# Fitting a nanobody to a mixed nonpolar and charged surface

How do you cover a patch of nonpolar side chains when lysines and other polar groups sit right beside it? That was the problem posed by this site on a Bacillota protein annotated as "Transcriptional regulatory protein, C terminal". Nobody measured binding here: every structure and effect below is a computer prediction.

Target sequence: MTFKEYDLLLFFVHNKEQALSRKIILDGVWGYDYYGDLRTVDTHVKRLRQKLSKMGEQIKTVRGLGYRFEVKK

Starting nanobody: QVQLVESGGGLVQPGGSLRLSCAASGSFIFVFIAGWYRQAPGEQRESVASMTFGRPIEYADSVKGRFTISRDNAKNTVALQMNSLKPEDTAVYYCHAVGLTDGWIGEYWGQGTQVTVSS

Computed backbone of the complex, before any changes:
């Protein structure tokens, strides 16, 4: 797992149960001064899901917006 | 299954001190968030202190300088040292954790311990 993928996971856990737009995720993980493509978020989420296996299912797609991390109880 | 159990609550005079402790009945592979919340009668549950992996410890403004959260890795416990207690600190205090167990990241709460500060 890369440092960026790890930072993304921590961001999701910190913002658990919140529907986060791709822009919010990009800003939070890559910084407000990063002007890259929003699809960078999608690429990293795909990689993170594949590497996390079971935990990857906790990253839910929110169609038309971005992603939500759902914790288990 | 992980269960969180608080201890150390009680009745204390204003200006006094209490130390709360939280123990896990199971094991976390990794803990992302550990902290304390409180809820006074008729009020919403509020964060008091939290330790988030990779970030500075955070305290509610109302407790800064008086409360200290700490972790005892040898005992796998989290503690809240509460000094200079005020009547407005009266509440049920809940231990809170977000951590990795058996392949899932879950959120866990204790049953709560009563803290009463009475003149």
């Amino acid at each position: 797992m890369t440092f960026k993928e790890y930072d993304l996971l921590l961001f999701f856990v910190h913002n658990k149960e919140q529907a986060l737009s791709r822009k919010i995720i990009l800003d939070g993980v890559w910084g407000y001064d990063y002007y890259g493509d929003l699809r960078t978020v999608d690429t990293h989420v795909k990689r993170l899901r594949q590497k996390l296996s079971k935990m990857g299912e906790q990253i839910k797609t929110v169609r038309g917006l971005g992603y939500r991390f759902e914790v288990k109880k | 299954q992980v269960q969180l159990v608080e201890s150390g609550g009680g009745l204390v005079q204003p200006g006094g001190s209490l130390r709360l402790s939280c123990a896990a009945s199971g094991s976390f592979i990794f803990v992302f968030i550990a902290g304390w919340y409180r809820q006074a009668p008729g009020e919403q549950r509020e964060s008091v202190a939290s330790m988030t992996f990779g970030r500075p410890i955070e305290y509610a403004d109302s407790v800064k300088g008086r409360f200290t959260i700490s972790r005892d890795n040898a005992k796998n416990t989290v503690a809240l040292q509460m000094n200079s207690l005020k009547p407005e600190d009266t509440a049920v205090y809940y231990c809170h954790a977000v951590g990795l167990t058996d392949g899932w990241i879950g959120e866990y709460w204790g049953q709560g311990t009563q803290v009463t500060v009475s003149s």

Numbering is sequential along each chain, with no antibody scheme. Each variant was compared with the baseline, meaning the best design up to that point.

## 1. F to L at position 32

Binder F32, in CDR1, rested against target L10 and V13. The predicted binding verdict on leucine was steady, so the baseline stayed. L32 touched target Y6 and L10, while several other contacts rearranged. A smaller nonpolar side chain apparently served about as well on this helix.

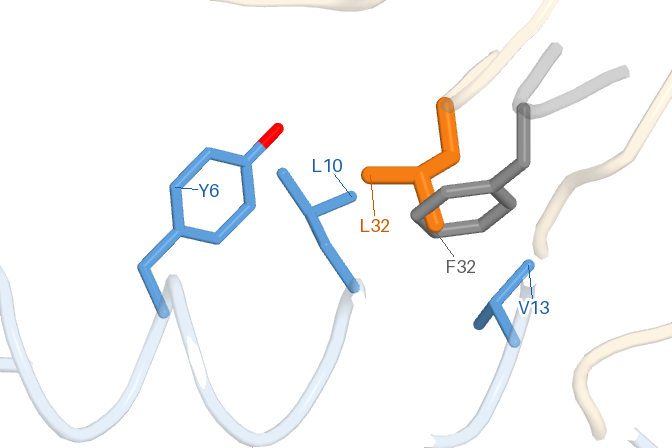
F to L at position 32 beside target Y6, L10 and V13, with the old side chain gray, the new one orange and target residues blue. The close-ups each come from a single predicted structure, whose polar contacts are dashed; the text goes by what most predictions agree on, which may be fewer bonds.

## 2. F to D at position 32

Here the same ring on target L10 and V13 became aspartate. This probably impaired binding severely, according to the prediction. No reliable pose emerged, plausibly because a short carboxylate gives up water and gains little against hydrocarbon.

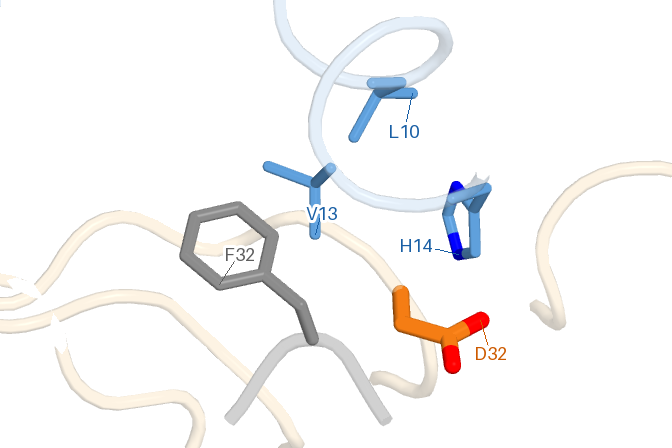
F to D at position 32, with target L10, V13 and H14.

## 3. I to K at position 105

Binder I105, in CDR3, contacted target M55 and F69 and made backbone hydrogen bonds with Q58 and K72. When lysine was introduced, predicted binding declined sharply. The complex could not be placed confidently, and I suspect the cost of burying a charge among nonpolar residues.

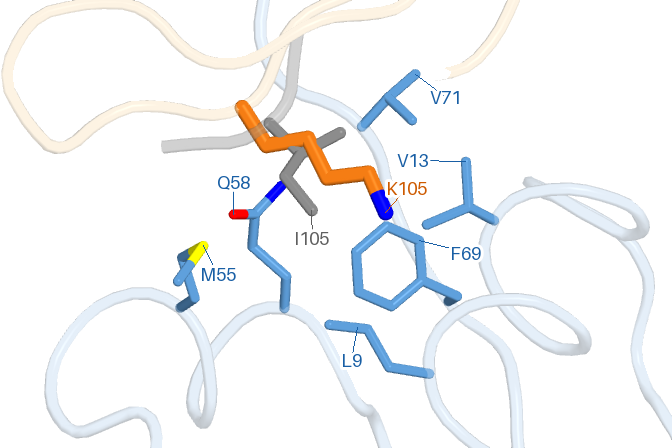
I to K at position 105, overlaid on the baseline pose with target V13, M55, Q58 and F69.

## 4. I to V at position 33

Binder I33 only grazed target V13. My guess from the modelling was that valine weakened binding. V33 still grazed V13, while binder V98 gained contact there and binder E107 shifted its packing from target V71 to K16. These small changes did not clearly explain the loss.

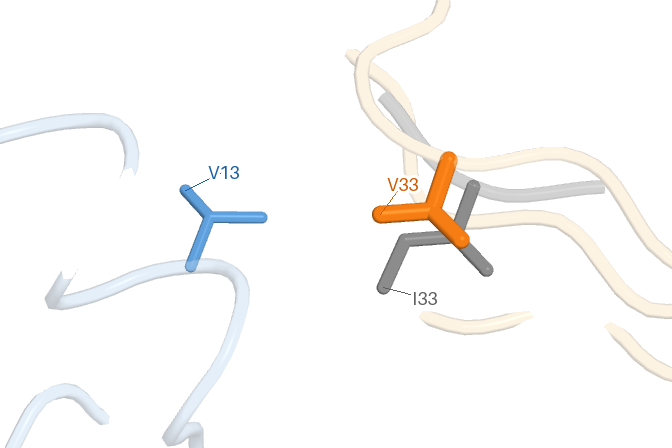
I to V at position 33, next to target V13.

## 5. E to L at position 107

Binder E107 formed a salt bridge with target K16, lay against V71 and paired backbone to backbone with K72. The computed verdict on leucine was much worse binding. Without a trustworthy pose, I could not tell whether charge, shape or backbone preference was responsible.

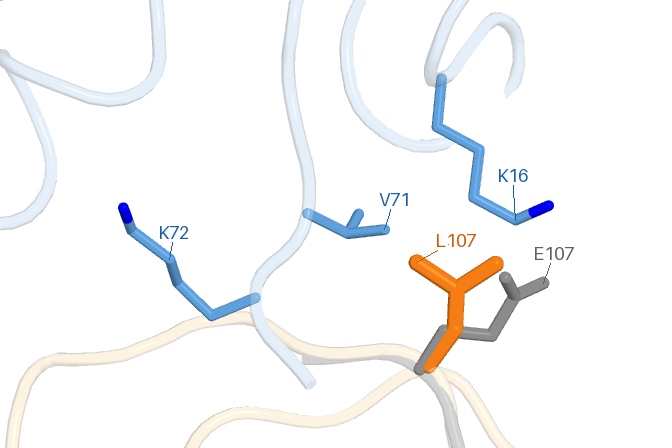
E to L at position 107, overlaid on the baseline pose with target K16, V71 and K72.

## 6. G to Y at position 106

Binder G106 hardly reached target V71 and K72. Tyrosine was predicted to improve binding greatly, and this variant became the baseline. Y106 lay against target K72 and K73. Aromatic rings suit the long hydrocarbon stems of lysines, and replacing glycine may also have steadied the loop.

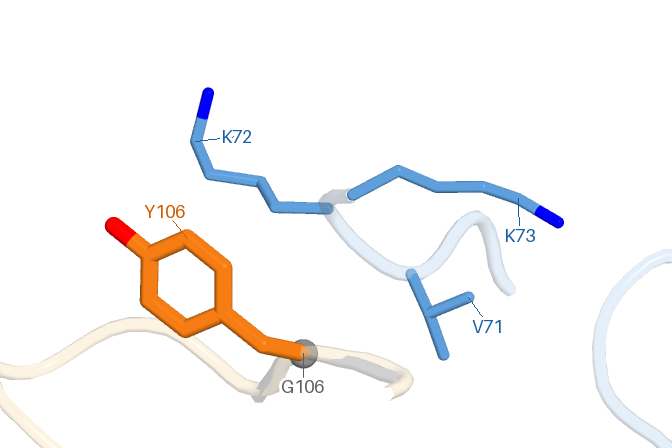
G to Y at position 106, with target V71, K72 and K73.

## 7. W to V at position 104

Binder W104 spanned target K54, E57, Q58 and K72. With valine in the baseline, modelled binding declined. V104 reached only the two lysines, and a backbone hydrogen bond between binder D102 and target K54 disappeared. Valine was probably too small to replace the broad indole.

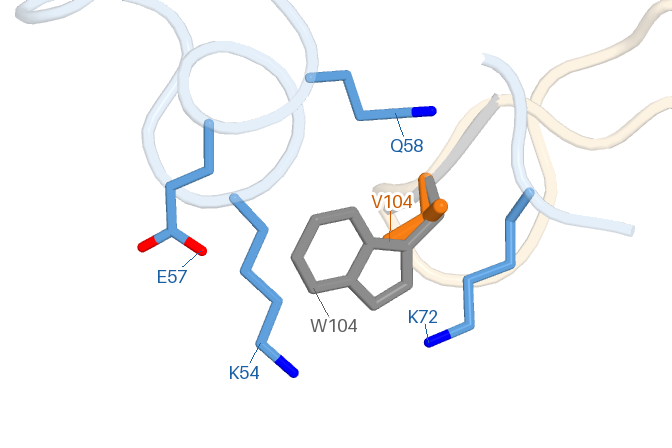
W to V at position 104, among target K54, E57, Q58 and K72.

## 8. R to K at position 55

Binder R55, in CDR2, leaned on target H14 and hydrogen-bonded to it. My reading of the prediction was that lysine left binding essentially unchanged, so arginine stayed. K55 only brushed H14, suggesting that the original contact contributed little.

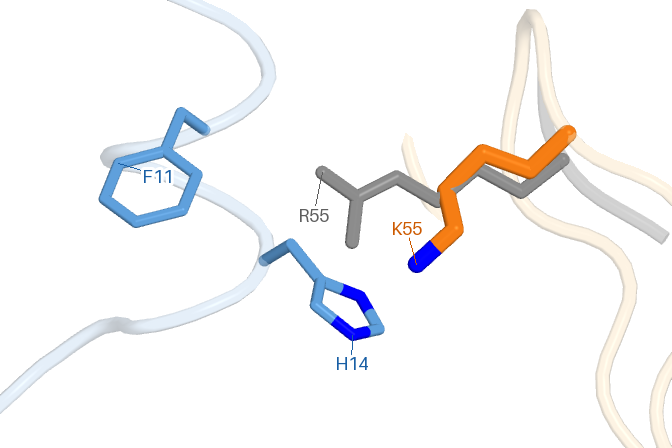
R to K at position 55, near target F11 and H14.

## 9. Y to K at position 106

Binder Y106 covered target K72 and K73. The predicted verdict on lysine was far worse binding. K106 kept only the K72 contact. Losing the ring and putting a positive charge beside two lysines probably both hurt.

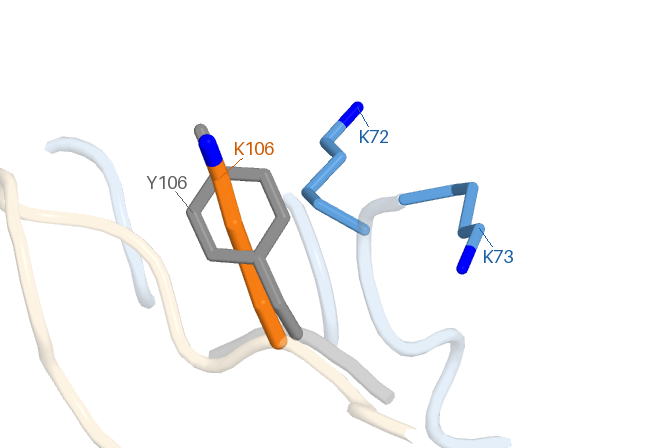
Y to K at position 106, with target K72 and K73.

## 10. E to V at position 107

Binder E107 still engaged target K16, V71 and K72. Valine probably made no real difference to modelled binding, and was not kept. The salt bridge vanished, but the V71 contact and K72 backbone bond survived, so the charge looked dispensable on this baseline.

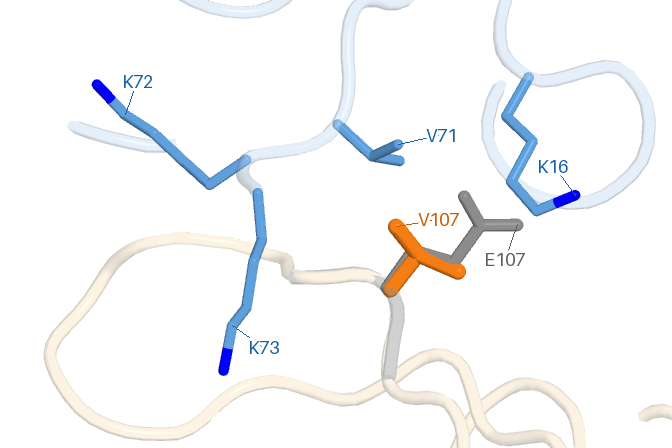
E to V at position 107, with target K16, V71, K72 and K73.

## 11. E to D at position 107

This mutation shortened the binder acid that paired with target K16. With aspartate introduced, predicted binding held steady, and the baseline stood. D107 preserved the salt bridge, V71 contact and backbone bond. Since both valine and aspartate were tolerated, leucine's earlier result remained unexplained, though it was tested before binder Y106 was present.

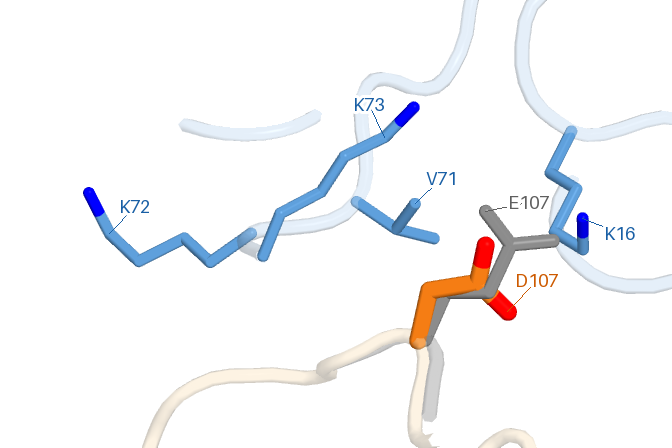
E to D at position 107, with target K16, V71, K72 and K73.

## 12. I to P at position 105

Binder I105 combined packing on target M55 and F69 with backbone bonds to Q58 and K72. My expectation from the modelling was that proline weakened binding drastically. No dependable pose was found. Proline lacks an amide hydrogen and restricts the chain, so it likely disrupted the backbone pairing.

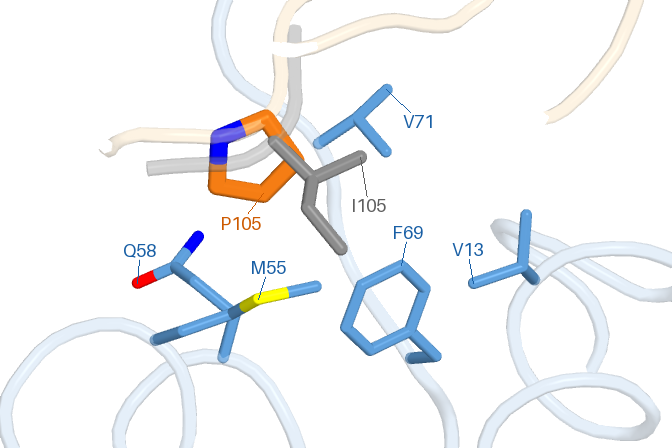
I to P at position 105, with target V13, M55, Q58, F69 and V71.

## 13. D to E at position 102

Binder D102 shared a backbone hydrogen bond with target K54. The computed verdict on glutamate was worse binding. E102 scarcely touched K54. Elsewhere, binder F32 lost target L10, while binder R55 gained it, plus a salt bridge to target D7. That wider shift may have mattered, but the cause was unclear.

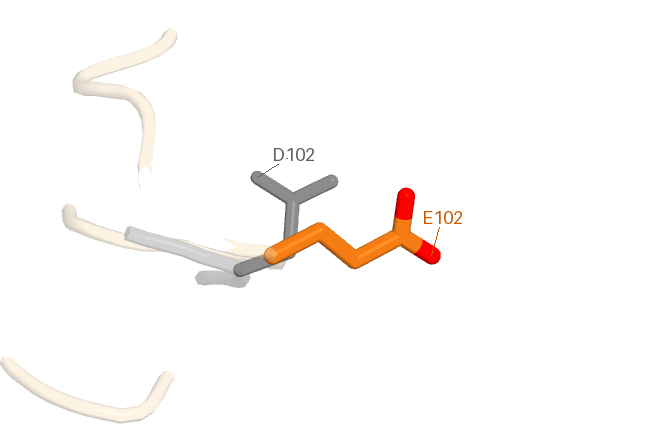
Close-up of the mutation from D to E at position 102.

## 14. F to K at position 32

Binder F32 still sat on target L10 and V13. Lysine probably impaired binding, going by the prediction. K32 merely skimmed target Y6, and a new salt bridge from binder D102 to target K54 did not compensate. Alongside leucine and aspartate, this suggested a need for nonpolar packing here.

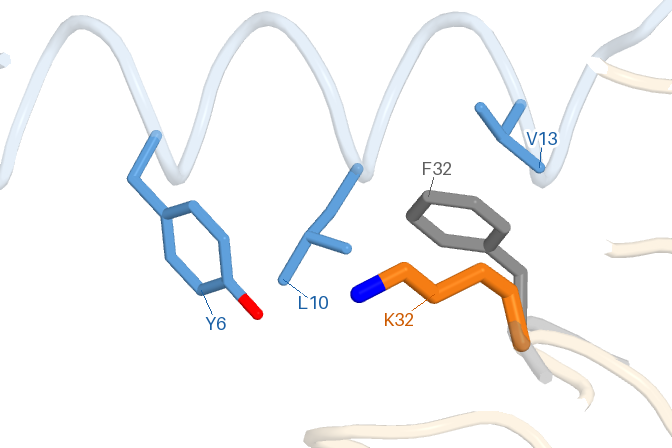
F to K at position 32, with target Y6, L10 and V13.

## 15. G to T at position 103

Binder G103 made only glancing contact with target K54 and M55. When threonine was introduced, computed binding held steady, so glycine stayed. T103 met K54 and binder W104 reached M55, but binder D102 lost its hydrogen bond. The gains and loss may have cancelled.

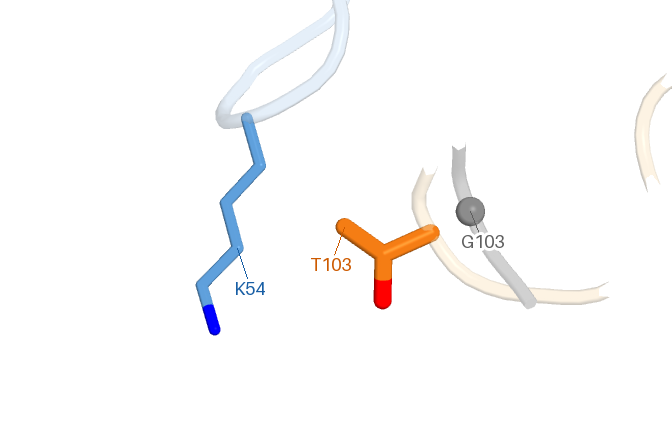
G to T at position 103, beside target K54.

## 16. T to R at position 52

Binder T52, in CDR2, was at the very edge of contact with target H14. My reading was that arginine strengthened predicted binding, making this the new baseline. R52 packed against H14, as did binder I33, and binder F53 gained a backbone hydrogen bond with it. The longer side chain seemed to draw both loops around the histidine.

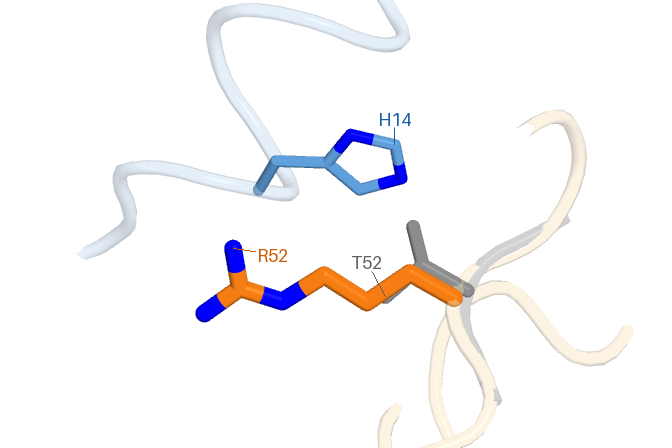
T to R at position 52, beside target H14.

## What this target wants

The best design carried two mutations, G to Y at position 106 and T to R at position 52. It had a confidently modelled interface and was predicted to bind far better than the start.

Final nanobody: QVQLVESGGGLVQPGGSLRLSCAASGSFIFVFIAGWYRQAPGEQRESVASMRFGRPIEYADSVKGRFTISRDNAKNTVALQMNSLKPEDTAVYYCHAVGLTDGWIYEYWGQGTQVTVSS

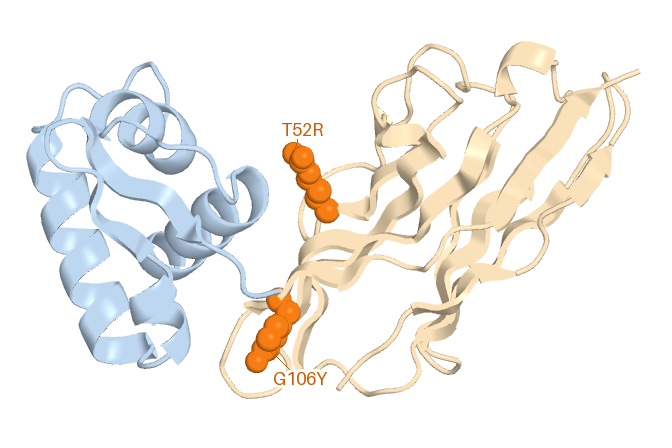
The final complex, with the target pale blue, the binder pale orange and the mutated side chains as orange spheres.

The predictions favored an interface built around CDR3: a broad aromatic at binder 104, isoleucine at 105 against target V13, M55 and F69, and tyrosine at 106 across target K72 and K73. Binder 105 and 107 both paired with the backbone of target K72. Position 107 accepted glutamate, aspartate or valine, so its salt bridge appeared optional.

On the other side of the site, they favored phenylalanine or leucine at binder 32 against target L10, and arginine at 52 against target H14. Binder 55 and 103 tolerated the substitutions tried.

They argued most strongly against aspartate at binder 32, lysine or proline at 105, lysine at 106 and, on the starting design, leucine at 107. Lysine at 32, valine at 33 or 104, and glutamate at 102 carried smaller but clear predicted costs.